# Side-chain changes in a minibinder against a bacterial acylphosphatase

The target is a bacterial acylphosphatase, a small enzyme that hydrolyses acyl phosphates.

Target sequence: MRVARRYIISGRVQGVGFRFFTEAAAMREGIDGWVRNLPDGRVEVAAEGDADAMDRFERSVRHGPPAARVDDVDVTENVPTGATGFRTR

Starting sequence of the 92-residue minibinder: MRRREALDAALRFLREQVEAGRLSPEAEAILRRFARRRMREGGIYDEDQKDRAAFATQKELERELDLTEAELARAGEIHGEANRLIDRILAQ

Here is the predicted structure of the unmutated complex.
Amino acid sequence: MRVARRYIISGRVQGVGFRFFTEAAAMREGIDGWVRNLPDGRVEVAAEGDADAMDRFERSVRHGPPAARVDDVDVTENVPTGATGFRTR
Amino acid sequence: MRRREALDAALRFLREQVEAGRLSPEAEAILRRFARRRMREGGIYDEDQKDRAAFATQKELERELDLTEAELARAGEIHGEANRLIDRILAQ
Repeated sequence: MRVARRYIISGRVQGVGFRFFTEAAAMREGIDGWVRNLPDGRVEVAAEGDADAMDRFERSVRHGPPAARVDDVDVTENVPTGATGFRTR
Repeated sequence: MRRREALDAALRFLREQVEAGRLSPEAEAILRRFARRRMREGGIYDEDQKDRAAFATQKELERELDLTEAELARAGEIHGEANRLIDRILAQ
């Protein structure tokens, strides 16, 4: 089953390799979507894919790259858009 | 030139982390190489360069050293602090 989620990630999450870590995780799990830095210091991820792969992907995002300190992950359920590929924006 | 000042400050900071037991000498060696590389590239990084450098450093630490997850996280934090120190000095 295909699911879609939007993540807003707070903490020390910019300048720590988060976007490339997320892209690598998405490629490993076959997740489509994108990741970007927000002007307020948070990171935004839009992701969709198979439900099981999305659960593994989400666990990676909650952990983050080694240099990150993830303080909070705000998750919103979305309707899949049919996006293909994962982009760092 | 402030690049030499920034490099010296970063290298001193990394050595202090080793002396405090927060960073291994082997991890220090890798982080010193990245600091020197940054200075050879002009010292100033934009957001994409910062993310790429952080990611590349993490991958090299993982590839070259047998670090625990906690040790890798610590080294990543220290690398981030060193880079913020470089940013501050180069902005003066």

The target's site comprises the Gly15–Val16–Gly17 loop, the following helix bearing Arg19, Phe20 and Phe21, and a second loop containing Pro66 and Ala67. Arg12, Asn37 and His63 lie alongside. The binder faces this surface with its third and fourth helices.

All structures and effects described here come from computation rather than experiment. Each round alters the best design so far, called the baseline.

## Round 1: D48W/D51I

Judged against the baseline, the D48W/D51I variant's predicted hold on the target is far looser. Both aspartates, on binder helix 3, form salt bridges with target Arg19, and Asp51 also hydrogen-bonds to the target backbone from Gly15 to Gly17. Tryptophan and isoleucine cannot reproduce this chemistry, which probably explains why the variant finds no reliable placement.

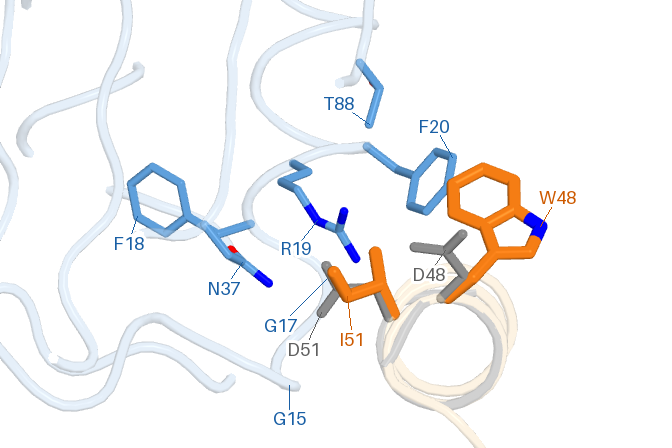
D48W/D51I overlaid on the earlier pose near target Gly15, Gly17, Arg19 and Phe20, with old side chains gray, new ones orange and target residues blue. The close-ups each come from a single predicted structure, whose polar contacts are dashed; the text goes by what most predictions agree on, which may be fewer bonds.

## Round 2: E47V/D48L

The E47V/D48L change is predicted to hurt binding severely. Binder Glu47 only grazes target Gln14, Gly15, Arg19 and Asn37, while Asp48 pairs with Arg19. With both made hydrophobic, the binding mode becomes uncertain. Removing negative charge beside the arginine is a plausible cause, though the two substitutions cannot be separated here.

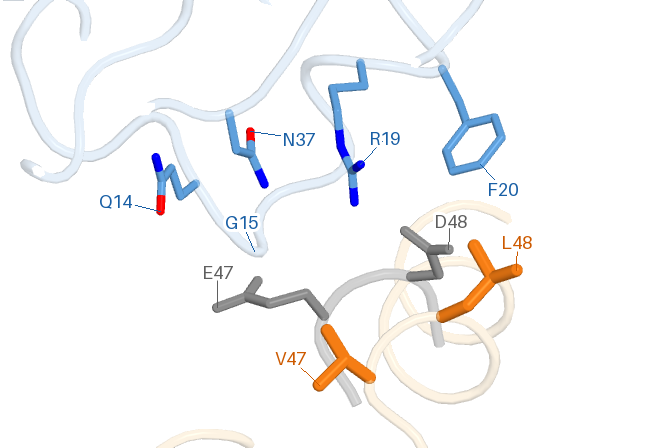
E47V/D48L overlaid on the earlier pose, with target Gln14, Arg19 and Asn37.

## Round 3: D48P/E62R

For D48P/E62R, computed affinity declines from the baseline. Proline removes the salt bridge to target Arg19 and may disturb helix 3, while arginine reverses the charge of binder Glu62, which lies just within reach of target Pro66. No dependable complex emerges, and either substitution could contribute.

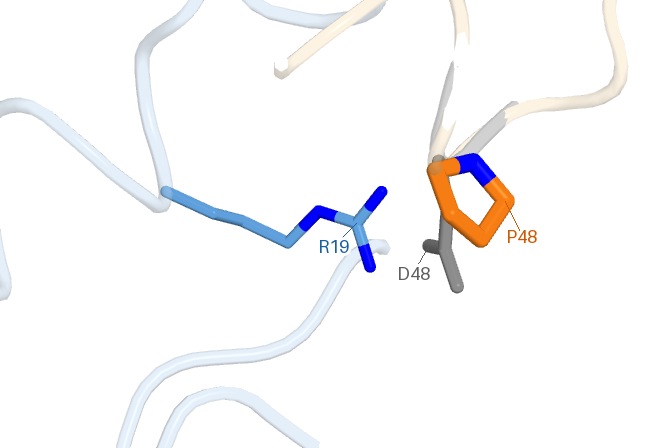
D48P overlaid on the earlier pose beside target Arg19.

## Round 4: A73L/E77F

With A73L/E77F, the binder is expected to bind much more loosely. On helix 4, Ala73 lightly brushes target Pro66 and Glu77 forms a salt bridge with target Arg12. The variant cannot be placed with confidence. Crowding by the larger side chains or loss of the polar contact might be responsible.

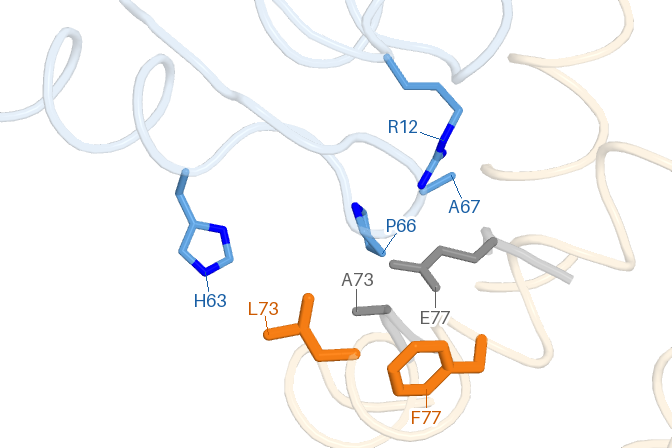
A73L/E77F overlaid on the earlier pose, with target Arg12, His63, Pro66 and Ala67.

## Round 5: L72F

Carrying L72F, the modelled complex appears about as stable as the baseline. Leucine and phenylalanine both rest against target Pro66, suggesting that either supplies enough nonpolar surface at this helix 4 position. Leu72 stays, and the starting design is still the baseline.

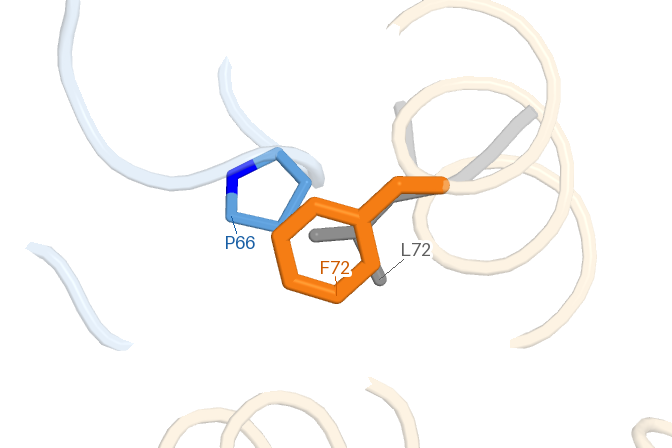
L72F beside target Pro66.

## Round 6: A54M/T57V

The A54M/T57V variant's computed hold on the target is firmer than the baseline's. Binder Ala54 touches target Val16, and the longer methionine reaches Gly17 as well. Position 57 makes no lasting target contact as either residue. Elsewhere, binder Glu47 gains a hydrogen bond to target Asn37, and binder Gln58 gains one to the target's Ala67 backbone.

Fuller coverage of the loop may explain the gain, but valine's share is not isolated. Both substitutions enter the baseline.

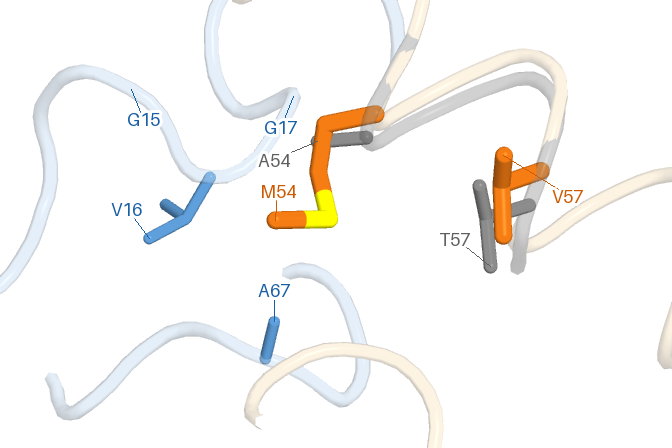
A54M/T57V with target Gly15, Val16, Gly17 and Ala67.

## Round 7: M54D/E77F

The M54D/E77F change greatly harms predicted binding. Aspartate puts a charge where binder Met54 covers target Val16 and Gly17, and phenylalanine again removes the salt bridge to target Arg12. No convincing arrangement results. Burying a carboxylate against valine is probably costly, but E77F also features in the decline of round 4, so the cause remains ambiguous.

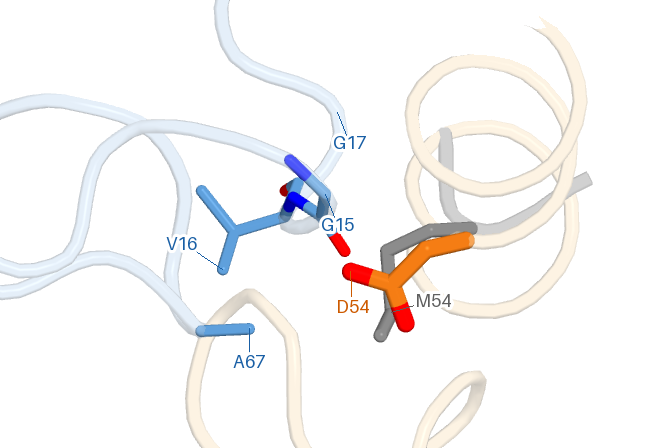
M54D overlaid on the earlier pose near target Val16 and Gly17.

## Round 8: Q58G

Predicted affinity for Q58G falls below the baseline. Binder Gln58 links the two target loops, hydrogen-bonding to the backbones of Val16 and Ala67 while lying against Pro66. Glycine keeps only a faint contact with Pro66, and binder Met54 loses touch with target Gly17. The missing link is a likely cause, perhaps compounded by glycine's poor helix propensity.

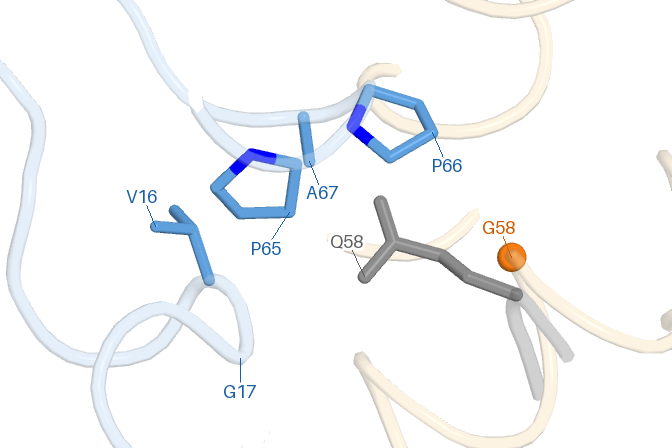
Q58G with target Val16, Pro66 and Ala67.

## Round 9: D48E/D51S

With D48E/D51S, modelled binding is far looser. Glutamate keeps the charge at binder position 48 but extends it outward. Serine lacks the carboxylate with which Asp51 engages both target Arg19 and the backbone of Val16 and Gly17. The variant's position is unresolved, suggesting that a longer acid and a small polar residue cannot together replace the aspartate pair.

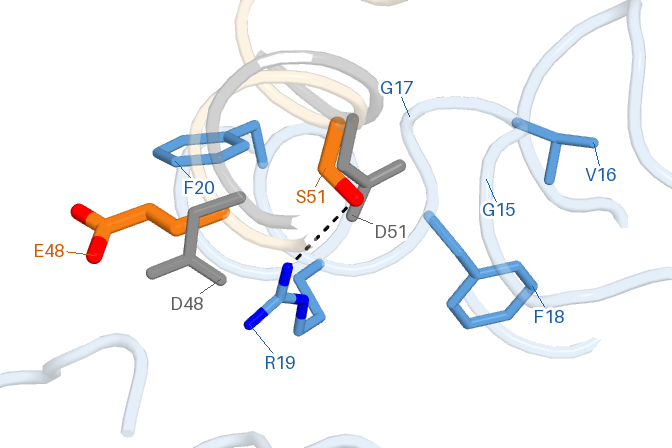
D48E/D51S with the target segment from Gly15 to Phe20.

## Round 10: D48S

Carrying D48S, the computed complex appears much less stable than the baseline. This change isolates binder Asp48: its salt bridge to target Arg19 is removed, and no trustworthy placement remains even with Asp51 intact. A small polar side chain seems insufficient, consistent with a need for the carboxylate.

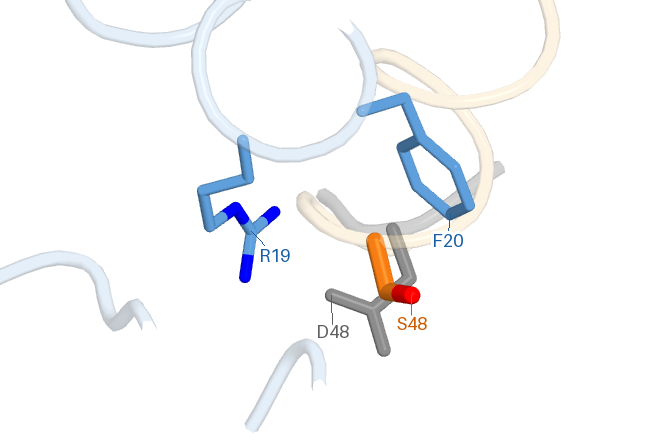
D48S beside target Arg19 and Phe20.

## Round 11: K50L/E71Q

Relative to the baseline, K50L/E71Q has a firmer predicted grip. Binder Lys50 has no persistent target contact, whereas leucine settles against target Gly15. Position 71, on helix 4, stays clear of the target before and after. The contacts gained in round 6 with target Gly17, Asn37 and Ala67 disappear, so contacts explain the result only partly.

Nonpolar cover for the glycine may help, as may removing a positive charge near target Arg19, but neither substitution is tested alone. Both are carried forward.

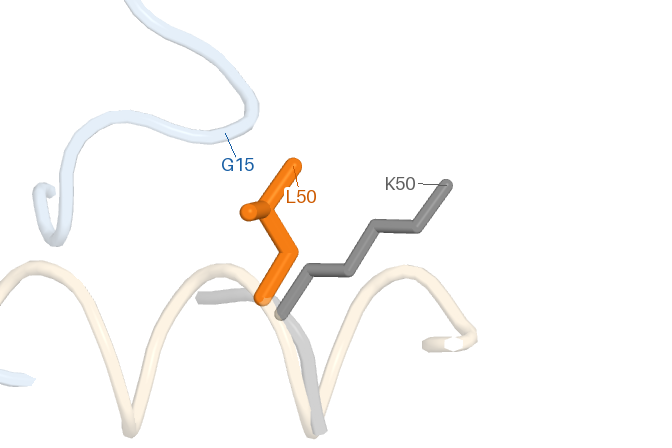
K50L beside target Gly15.

## Round 12: E47R

The E47R change is expected to hurt binding badly. In the baseline, the backbone of binder Glu47 hydrogen-bonds to target Arg19. Arginine loses that bond and only skims target Gln14, Arg19 and Asn37. Since any residue has a backbone, the loss is probably indirect, with repulsion between the arginines shifting this part of helix 3.

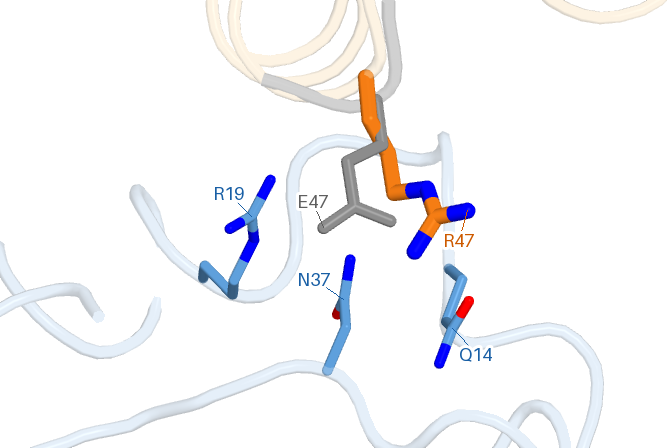
E47R with target Gln14, Arg19 and Asn37.

## Round 13: G76A

Computed affinity for G76A improves on the baseline. Binder Gly76, on helix 4, scarcely reaches target Ala67, but alanine's methyl group fits against both Pro66 and Ala67. Binder Glu47 regains its hydrogen bond to target Asn37 and nestles against it, and binder Gln58 recovers its bond to the Ala67 backbone. The methyl probably fills a small gap and may also steady the helix. Ala76 joins the baseline.

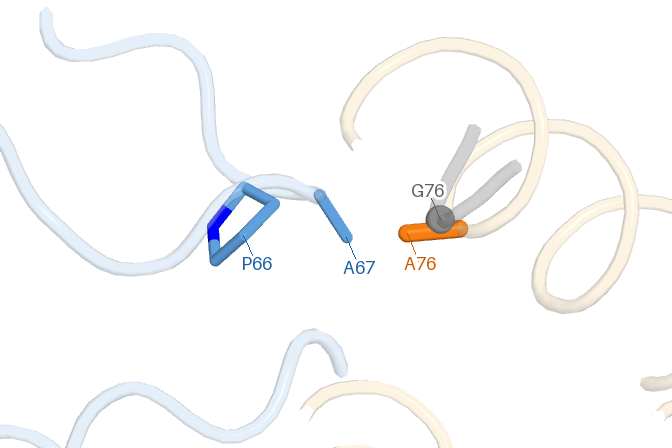
G76A beside target Pro66 and Ala67.

## Round 14: L50V

With L50V, the binder is predicted to bind about as tightly as the baseline. Valine preserves leucine's contact with target Gly15, so this position seems to accept aliphatic side chains of differing length. Leu50 is retained.

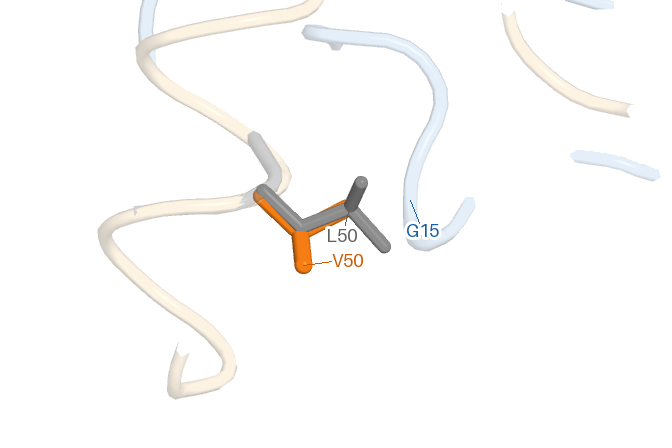
L50V beside target Gly15.

## Round 15: E77N

Carrying E77N, the complex appears comparable to the baseline in predicted stability. A hydrogen bond to target Arg12 replaces the salt bridge. Charge therefore seems dispensable here, and the declines involving E77F could reflect bulk, lost polarity or the accompanying substitutions. Glu77 stays.

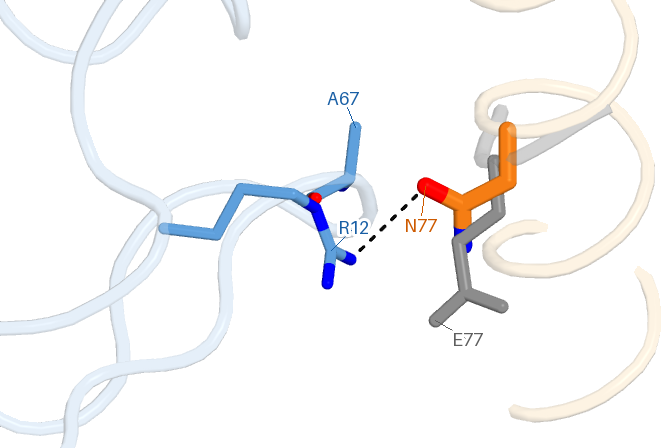
E77N with target Arg12 and Ala67.

## Round 16: D48M/Q58L

The D48M/Q58L variant's modelled hold on the target is much looser than the baseline's. Met48 trades the Arg19 salt bridge for contact with target Phe20 and Thr88. Leu58 still meets target Pro66 but cannot hydrogen-bond to the Val16 and Ala67 backbones. Binder Glu47 also loses its hydrogen bonds to target Arg19 and Asn37. Nonpolar contact apparently fails to compensate for these polar interactions.

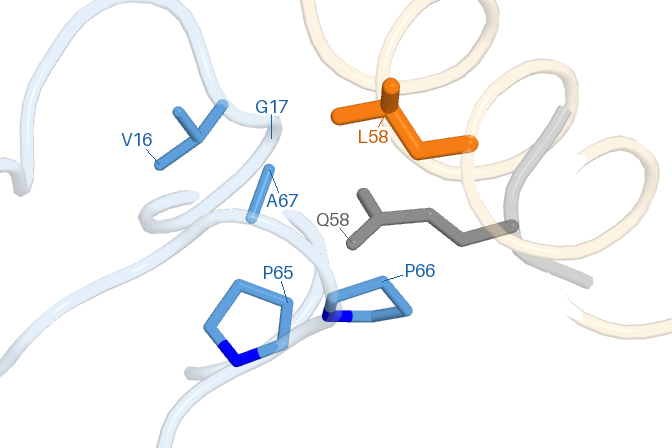
Q58L with target Val16, Pro66 and Ala67.

## Round 17: F55L

The F55L change sharply weakens predicted binding. Leucine, like binder Phe55, contacts target Phe20 and Phe21, yet binder Asp51 loses its hydrogen bond to the Arg19 backbone and binder Glu69 loses its bond to target His63. The aromatic ring may fit the two target rings more fully and so position both binder helices. Hydrophobicity alone seems inadequate.

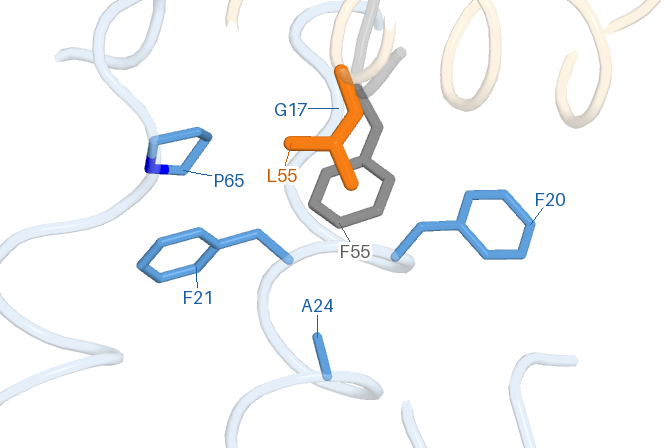
F55L with target Phe20, Phe21, Ala24 and Pro65.

## Round 18: F55K/L72M

For F55K/L72M, expected affinity drops far below the baseline. Lysine brings a charge to where binder Phe55 meets target Phe20 and Phe21, while methionine replaces Leu72 beside target Pro66. No well-defined complex is obtained. Rounds 5 and 17 make loss of the ring the likelier cause, although L72M is not isolated.

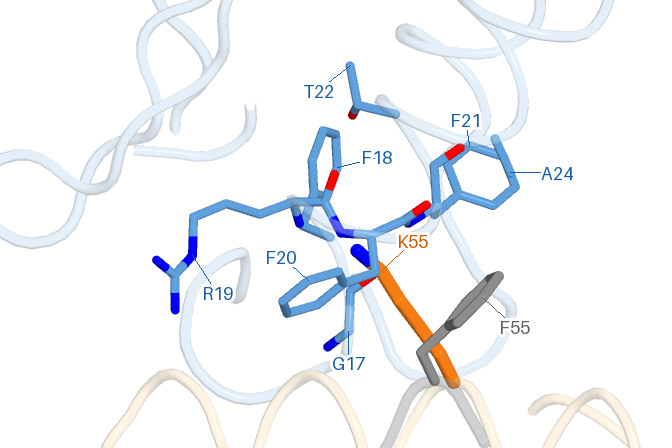
F55K overlaid on the earlier pose near target Phe20, Phe21 and Ala24.

## The resulting design

The best design is that of round 13, carrying K50L/A54M/T57V/E71Q/G76A. Its interface is modelled with confidence, and its predicted binding is far better than that of the starting design.

Final sequence: MRRREALDAALRFLREQVEAGRLSPEAEAILRRFARRRMREGGIYDEDQLDRAMFAVQKELERELDLTEAQLARAAEIHGEANRLIDRILAQ

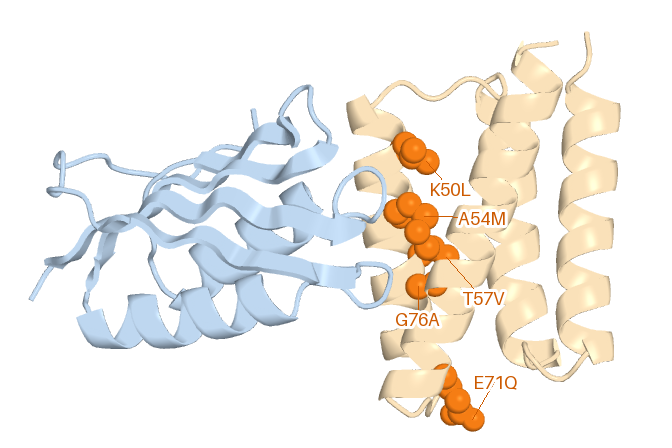
The whole final complex, with the target pale blue, the binder pale orange and side chains differing from the start as orange spheres.

## What the target asks of a binder

The predictions favor an acidic cluster on binder helix 3, where Glu47, Asp48 and Asp51 all form salt bridges with target Arg19 in the final design. Asp51 also engages the backbone from Gly15 to Gly17, though it is never changed alone. Beside this cluster, they favor an aromatic Phe55 against target Phe20 and Phe21, and the amide of Gln58 linking the target's two loops.

Around this core, the computed preference is for nonpolar side chains: leucine or valine at binder position 50 over target Gly15, methionine at 54 against Val16, leucine or phenylalanine at 72 against Pro66, and alanine at 76 against Pro66 and Ala67. The support for Leu50 and Met54 comes from paired changes. At position 77, either glutamate or asparagine serves target Arg12.

The predictions disfavor positive charge at binder position 47, replacement of Asp48, and loss of the ring at 55 or the amide at 58. Added hydrophobic surface fares best where it covers the target's loops and leaves the polar network around Arg19 intact.